# Mutating a minibinder against an AB hydrolase-1 domain-containing protein

Target sequence: MTLDLNLRVVRTNAEVSGPSVLFIHGFASSGELNWERSRWLKYSTDAGRSVLLVDLPGHGEDPRRNEGSWAPSQIRQALAAIVMEFDEGPVDVIGYSLGSRLAWEFAAFNPDLVEHLVMGGPGAGDPLASFDLVQGRAHVAAGEPINDDYTATIMTIAQAEPSNDISALFELIEAIKSEPYDPAAKVPSVPTLLVAGDQDDLATTLPRLRRLLKDAGTRNEVLWLAGRNHANAVTSRDFKEKALEFLAS

Starting binder: MSEREFLKKYAKRILNVYEASIEQAKPKIKKKKKKKGGGGASKPIERAEKFLKFLKRKRDAIKKVVEELEEDDDDDDDDDDADDELFFVLFVLF

Here is the predicted structure of the unmutated complex.
Amino acid sequence: MTLDLNLRVVRTNAEVSGPSVLFIHGFASSGELNWERSRWLKYSTDAGRSVLLVDLPGHGEDPRRNEGSWAPSQIRQALAAIVMEFDEGPVDVIGYSLGSRLAWEFAAFNPDLVEHLVMGGPGAGDPLASFDLVQGRAHVAAGEPINDDYTATIMTIAQAEPSNDISALFELIEAIKSEPYDPAAKVPSVPTLLVAGDQDDLATTLPRLRRLLKDAGTRNEVLWLAGRNHANAVTSRDFKEKALEFLAS
Amino acid sequence: MSEREFLKKYAKRILNVYEASIEQAKPKIKKKKKKKGGGGASKPIERAEKFLKFLKRKRDAIKKVVEELEEDDDDDDDDDDADDELFFVLFVLF
Repeated sequence: MTLDLNLRVVRTNAEVSGPSVLFIHGFASSGELNWERSRWLKYSTDAGRSVLLVDLPGHGEDPRRNEGSWAPSQIRQALAAIVMEFDEGPVDVIGYSLGSRLAWEFAAFNPDLVEHLVMGGPGAGDPLASFDLVQGRAHVAAGEPINDDYTATIMTIAQAEPSNDISALFELIEAIKSEPYDPAAKVPSVPTLLVAGDQDDLATTLPRLRRLLKDAGTRNEVLWLAGRNHANAVTSRDFKEKALEFLAS
Repeated sequence: MSEREFLKKYAKRILNVYEASIEQAKPKIKKKKKKKGGGGASKPIERAEKFLKFLKRKRDAIKKVVEELEEDDDDDDDDDDADDELFFVLFVLF
């Protein structure tokens, strides 16, 4: 059974300049928070690009509770269905953090559906590997302390967004962990831009991704955003401008 | 809703989560200390105190962001050239 992800399509009012852009948000965020409220939607439509915003399971306006696994392979299958049913040819893909892992895998498994790949806050390891589900669940159920700063921060962000279904988010983390991220197993062949803040402690393995792209002969570029970390890179004007310039090349 | 109005609302939600977590944590630490005769060196007490310290540090940081967003009386426009520093402060909580 194919996942039915929430999708919002926003058509550009400007002269169309290229393929539509599929945006994939990071964990505990949404199409709205990650891309619309950070002005990615505005920059994209002003540049002549229509936009496909998805909400991952348990996020945003996803109306569904998962009765089974929401593994990365099932998410990729749903994204492929969205692009094929959209029926306007290949898209450009922009993903952030967890969304960048999903975007790498999507482009690698579906090269005929993707023209360009942009990855923000990317790493060669699983973005959620260090999330402590035991402490997260105990905190929600009984107010127990979380002694890992990363887990505590993610829990706060997840709880601050009323559209998040916390139980579904825990199930999603389990599902993602069931299919470990191995970027070397299949490397995208489409032009790829890697972007991260130079203070992003979660993106320190970005250079390994670039090595994989180079060894595969994939055209690639890197942008390091001065003074930015994992949370604030997505709001960078430099990031948005470079991404749209890259997509147009 | 303007991007600045949304940012204020979102920052306040984060502040509220930290404040609620702080209020939940305080009586649990106090109760544990009573049972241990006031010794603050036990592993469960130290873990709970470390978490409370983390929560307070983060609460203070986001509270400053909320105050800065509320101080700007001249931001009645939705100018696309808004300072990236103002918008990204919310995301630096990592």

All structures and effects on binding described here are computer predictions, not measurements.

## Trial 1: F51V and V92L

Binder Phe51, in helix 2, rests against target His139, Pro145 and Ile146, while binder Val92 has no lasting contact. Once both mutations are introduced, the binder is predicted to be far weaker, so the starting design remains the baseline. The model cannot place the variant reliably. Valine may be too small for the patch the ring covered, though V92L could also contribute.

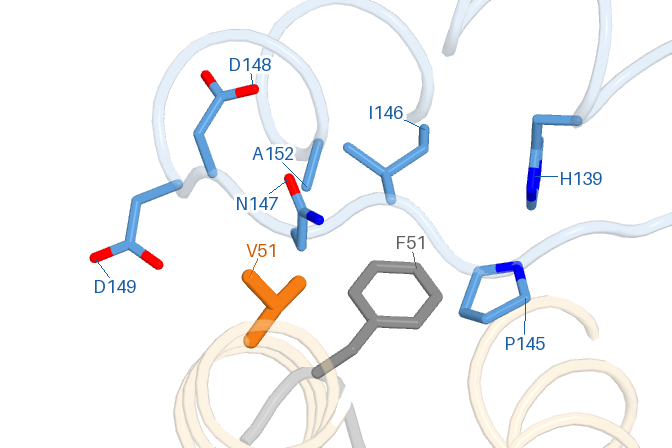
F51V near target His139, Pro145 and Ile146, with the old side chain gray, the new one orange and target residues blue. Only one of the repeated predictions is pictured each time, with dashes for its possible hydrogen bonds; the text goes by what most predictions agree on, which may be fewer bonds.

## Trial 2: A82H and F88K

In binder helix 3, Ala82 grazes target Arg39 and Phe88 grazes target Thr235. The pair seems to help predicted binding and becomes the baseline. His82 lies against Arg39 and hydrogen-bonds to the target's Arg37 backbone, while Lys88 makes no stable contact. Histidine's reach and polar ring could explain the gain, but neither mutation is tested alone.

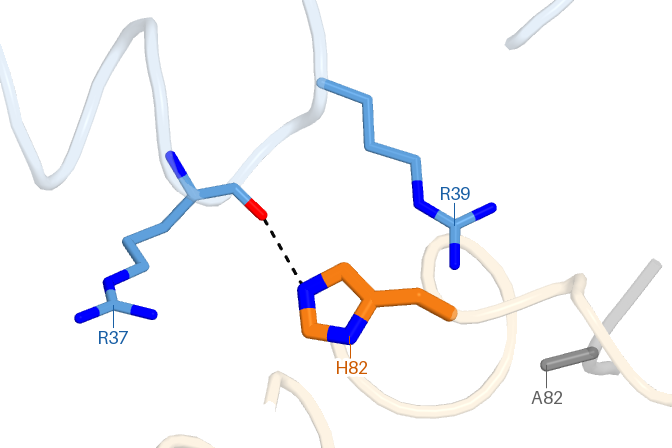
A82H beside target Arg37 and Arg39, with the old binder laid onto the new pose.

## Trial 3: F6W and L86F

Binder Phe6, in helix 1, touches target Leu33 and Arg37, and binder Leu86 touches target Ser38 and Thr235. When the mutations are modeled, the complex is stabilized, and both are carried forward. Trp6 keeps the same partners, while Phe86 adds Arg37. Broader rings may cover more of that arginine's flat surface.

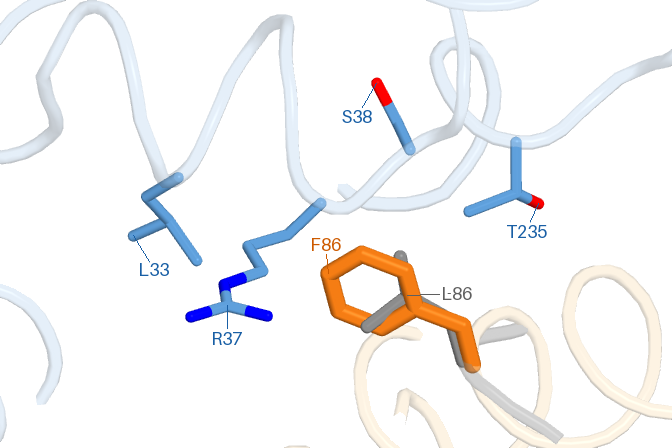
L86F among target Leu33, Arg37, Ser38 and Thr235.

## Trial 4: F54W and F91D

Binder Phe54 sits against target Asp149 and Ala152, while binder Phe91 only brushes target Asn229 and Asn232. The mutations render the binder more potent in the prediction, and both join the baseline. Trp54 still touches Ala152 and hydrogen-bonds to Asp149, presumably through its ring NH. Asp91 hydrogen-bonds to both asparagines. Each gives polar target groups a partner that phenylalanine cannot offer, so either may account for the gain.

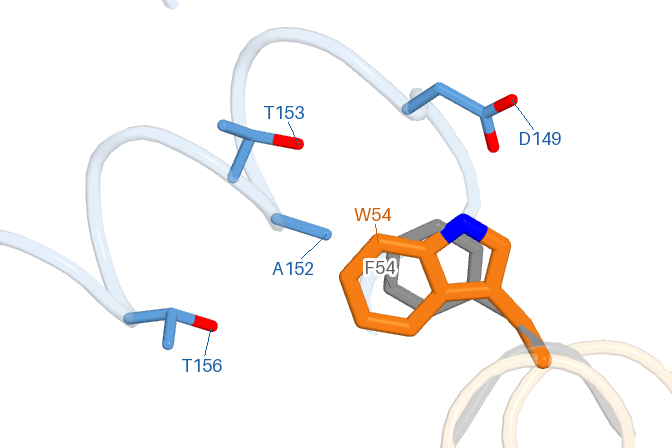
F54W near target Asp149 and Ala152.

## Trial 5: R47K and D83L

Binder Arg47 touches target Asn147 and hydrogen-bonds to it through the backbone. Binder Asp83 forms salt bridges with target Arg237 and Lys240. It seems from the model that this variant binds far less strongly than the baseline, and it is dropped. Lys47 touches target Pro145 and Asn147 without the hydrogen bond. Leu83 lies against target Arg39 and Thr235, and binder Asp84 also loses its bridge to Arg237. A hydrocarbon side chain probably suits this charged region poorly.

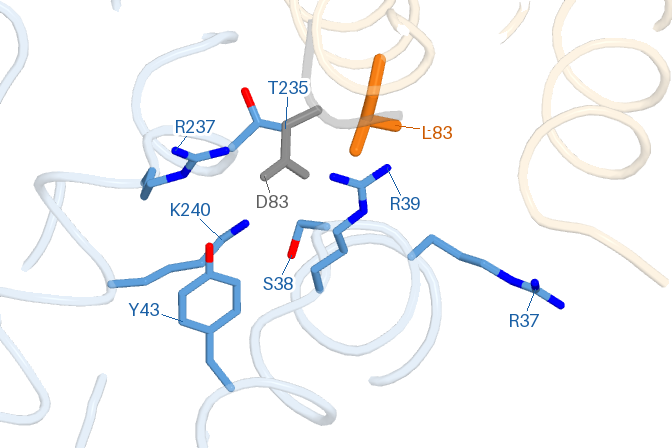
D83L among target Arg39, Thr235, Arg237 and Lys240.

## Trial 6: E3D and R47K

Binder Glu3 forms a salt bridge with target Arg39, and binder Arg47 contacts target Asn147. In this model, the mutations appear to leave binding no better or worse, so the baseline stays. Asp3 pairs with both target Arg37 and Arg39, and Lys47 preserves the Asn147 contacts. This tolerance for lysine points toward D83L as the trouble in trial 5.

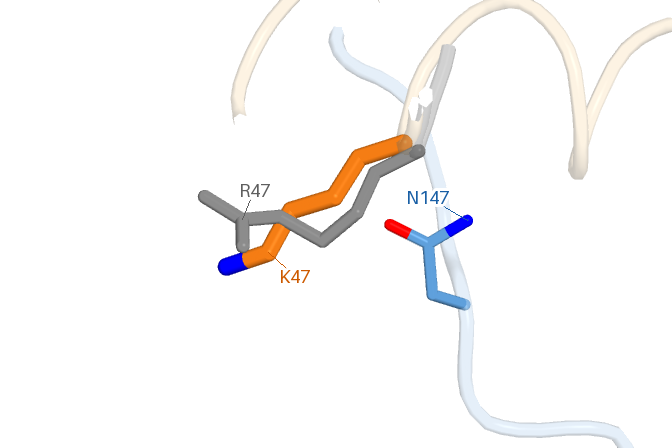
R47K beside target Asn147.

## Trial 7: S21N and R47K

Binder Ser21 just reaches target His139, while binder Arg47 lies against target Asn147. With both replaced, the binder is predicted to be neither tighter nor weaker, and neither mutation is kept. Asn21 hydrogen-bonds to target Gln159, and Lys47 again retains its contacts. A new hydrogen bond may yield little when it merely replaces one to water.

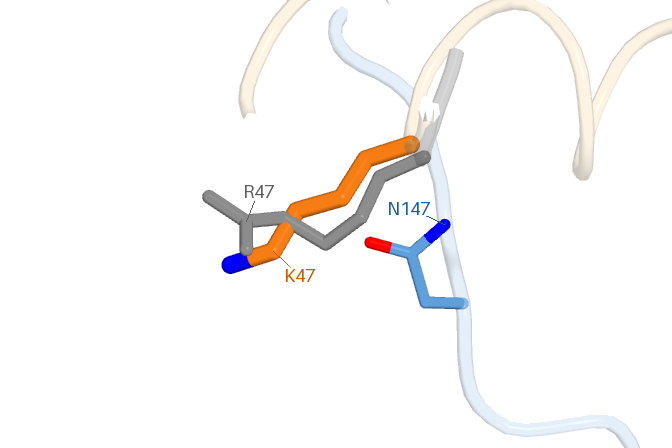
R47K next to target Asn147.

## Trial 8: K28L and D81Q

Binder Lys28 hydrogen-bonds to the target's Ala142 backbone, touches Gly143 and forms a salt bridge with Glu144. Binder Asp81 has no regular partner. The pair seems not to matter for predicted binding and is set aside. Leu28 keeps only the Gly143 contact, and Gln81 finds none. The lysine's bonds may be worth little, or new bridges from binder Asp79 and Asp80 to target Arg39 and Arg237 may compensate.

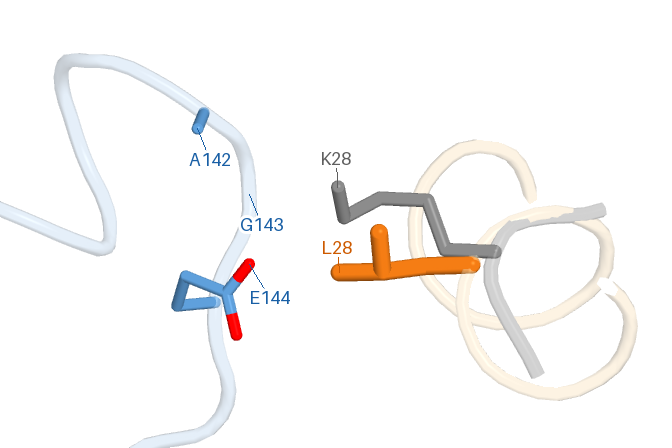
K28L beside target Ala142, Gly143 and Glu144.

## Trial 9: K34A and D83L

Binder Lys34 makes no lasting contact, whereas binder Asp83 pairs with target Arg237 and Lys240. When this variant is modeled, the complex is greatly destabilized, so the baseline stands. Ala34 remains out of contact, and Leu83 settles against target Ser38, Arg39 and Thr235. The binder shifts, and its His82 loses the bond to target Arg37. A second large loss with D83L strengthens the case against leucine here.

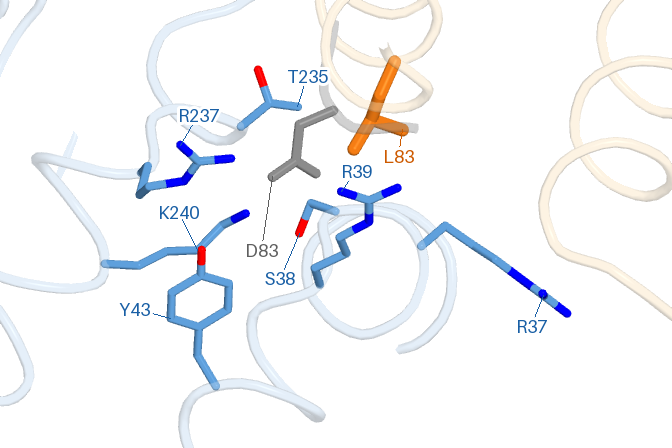
D83L near target Ser38, Arg39, Thr235, Arg237 and Lys240.

## Trial 10: A25T and K28L

Binder Ala25 has no consistent partner, and binder Lys28 engages the target loop from Ala142 to Glu144. The mutations render the binder neither more nor less potent in the model and are not retained. Thr25 makes no stable contact, while Leu28 simply touches Glu144. The lysine's polar bonds again look dispensable.

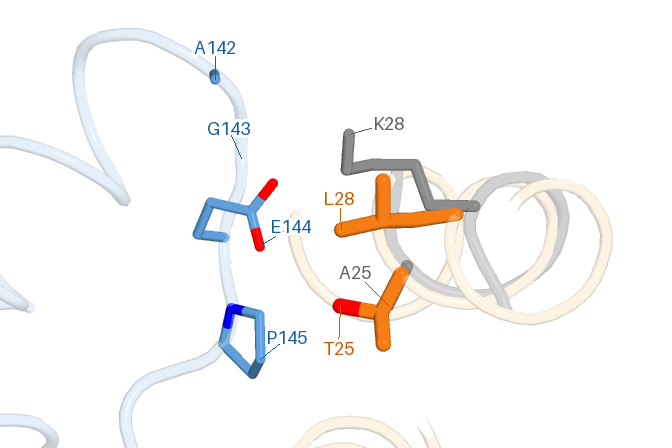
K28L and A25T near target Ala142 through Pro145.

## Trial 11: E3D and G38S

Binder Glu3 pairs with target Arg39, while Gly38 sits in a binder loop without a regular contact. This variant is predicted to bind about as strongly as the baseline, which stays. The binder's Ser38 finds no partner, and Asp3 again bridges target Arg37 and Arg39. The added salt bridge may be offset by the cost of shedding water.

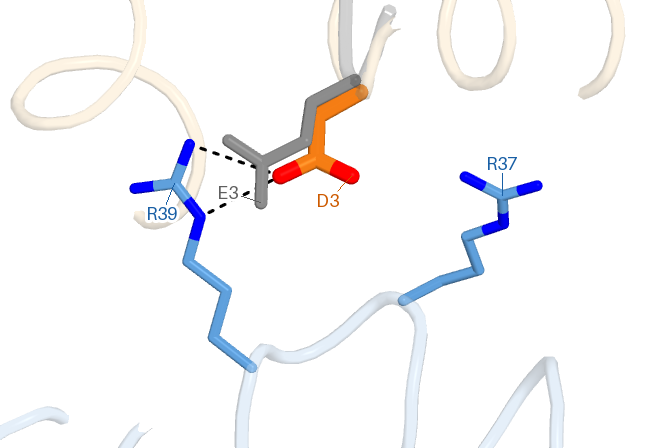
E3D beside target Arg37 and Arg39.

## Trial 12: W6E and D83Q

Binder Trp6 covers target Leu33 and Arg37, and binder Asp83 bridges target Arg237 and Lys240. In this model, the mutations appear to leave the binder no better or worse at binding, and neither is adopted. Glu6 sits near the like-charged target Glu32, while binder Phe86 picks up Leu33. Gln83 hydrogen-bonds to the target's Arg37 backbone and touches Ser38, Arg39 and Thr235. Since the salt bridges vanish without a net loss, polarity may matter more than charge at position 83. The contacts do not clearly explain why Glu6 is tolerated.

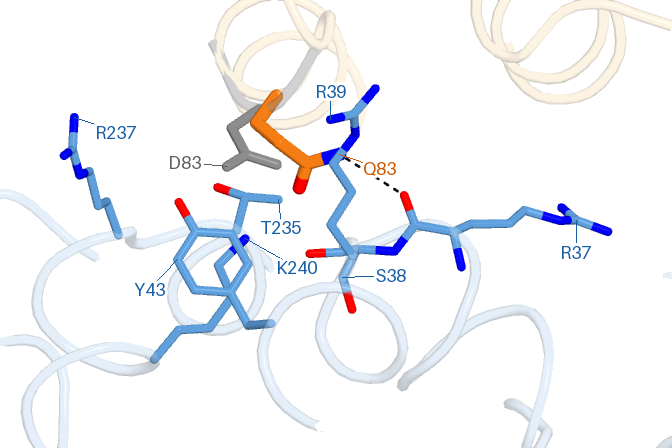
D83Q among target Arg37, Ser38, Arg39, Thr235, Arg237 and Lys240.

## Trial 13: E3Q and D83I

Binder Glu3 forms a salt bridge with target Arg39, as binder Asp83 does with target Arg237 and Lys240. Once both are mutated, the binder is predicted to be much weaker, and the baseline holds. Gln3 hydrogen-bonds to Arg37 of the target, and Ile83 lies against target Arg39 and Thr235. The binder shifts, pulling its His82 off Arg37 and Arg39. Like leucine, isoleucine cannot make the polar bonds available to aspartate or glutamine, a likely cause, though E3Q may contribute.

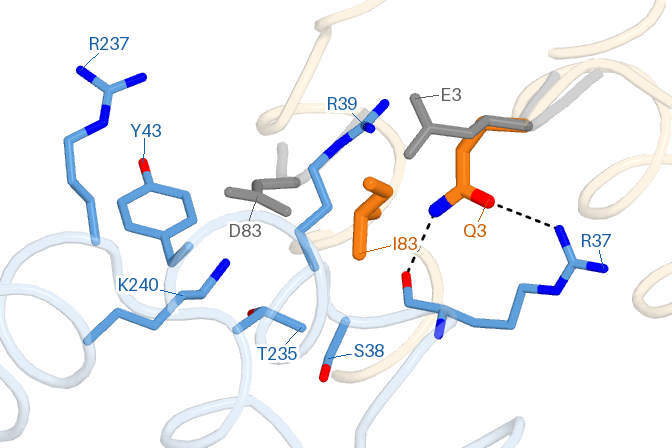
D83I and E3Q near target Arg37, Arg39, Thr235, Arg237 and Lys240.

## Trial 14: D79T and F87K

Binder Asp79 hydrogen-bonds through its backbone to target Arg39, and binder Phe87 rests on target Arg228 and Asn232. The pair seems to make no real difference to predicted binding and is left out. Thr79 loses its contact, and binder Asp91 loses its bond to target Asn229. Lys87 keeps both partners, perhaps because its long chain can stand in for the ring.

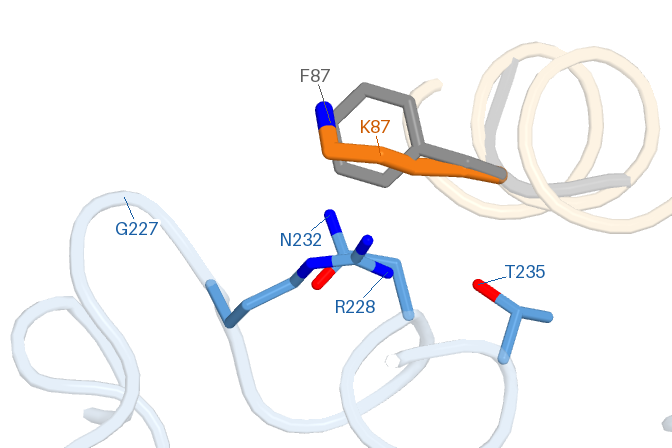
F87K beside target Arg228 and Asn232.

## Trial 15: D91L and L93M

Binder Asp91 hydrogen-bonds to target Asn229 and Asn232. Binder Leu93 touches target Ile157 and bonds through its backbone to target Thr153. When the mutations are modeled, the complex is destabilized, so the baseline is kept. Met93 preserves its contacts, but Leu91 only skims the asparagines, much as Phe91 did. The lost hydrogen bonds are the likelier cause, although L93M cannot be excluded.

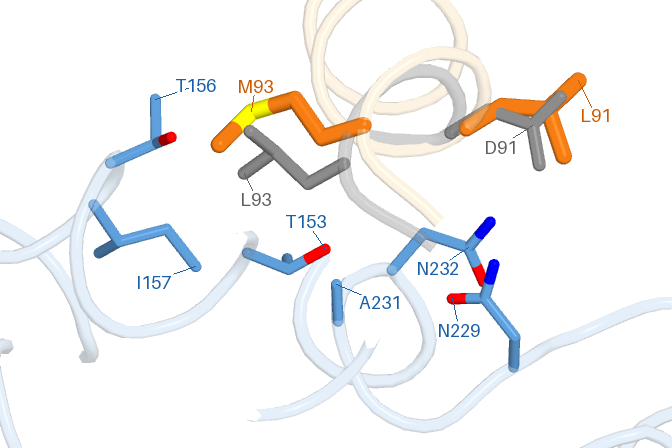
L93M and D91L near target Thr153, Ile157, Asn229 and Asn232.

## The resulting design

The best design comes from trial 4 and carries F6W, F54W, A82H, L86F, F88K and F91D. It is predicted to bind far better than the start, with a confidently modeled interface.

Final binder: MSEREWLKKYAKRILNVYEASIEQAKPKIKKKKKKKGGGGASKPIERAEKFLKWLKRKRDAIKKVVEELEEDDDDDDDDDDHDDEFFKVLDVLF

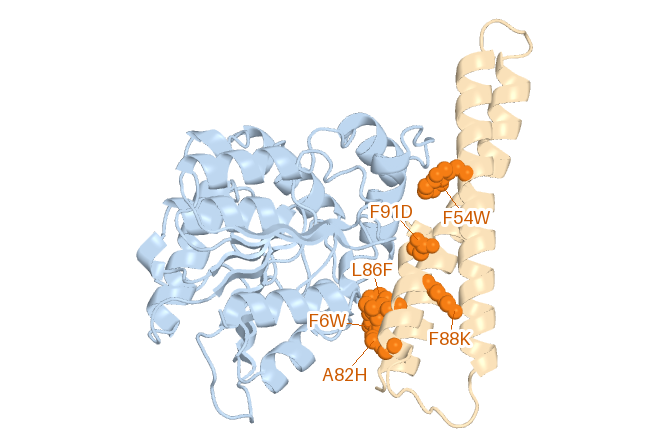
The final complex, with the target pale blue, the binder pale orange and side chains that differ from the start as orange spheres.

## What this target wants from a binder

Every trial paired mutations, so preferences at single positions are inferences. In binder helix 2, the predictions favor a large ring at 51 against target His139, Pro145 and Ile146, and tryptophan at 54 beside target Asp149. In helix 3, they favor His82 and Phe86 along target Arg37 to Arg39, aspartate or glutamine at 83, and a hydrogen-bonding residue such as aspartate at 91, facing target Asn229 and Asn232.

Binder Tyr10, Arg13, Val17, Tyr18, Leu90 and Phe94 also line the interface but are untested. Binder positions 3, 6, 21, 28, 47, 79 and 87 tolerate at least one substitution, and extra polar bonds there do not guarantee a predicted gain. The predictions argue most strongly against leucine or isoleucine at 83, and more tentatively against shrinking Phe51 or making position 91 hydrophobic.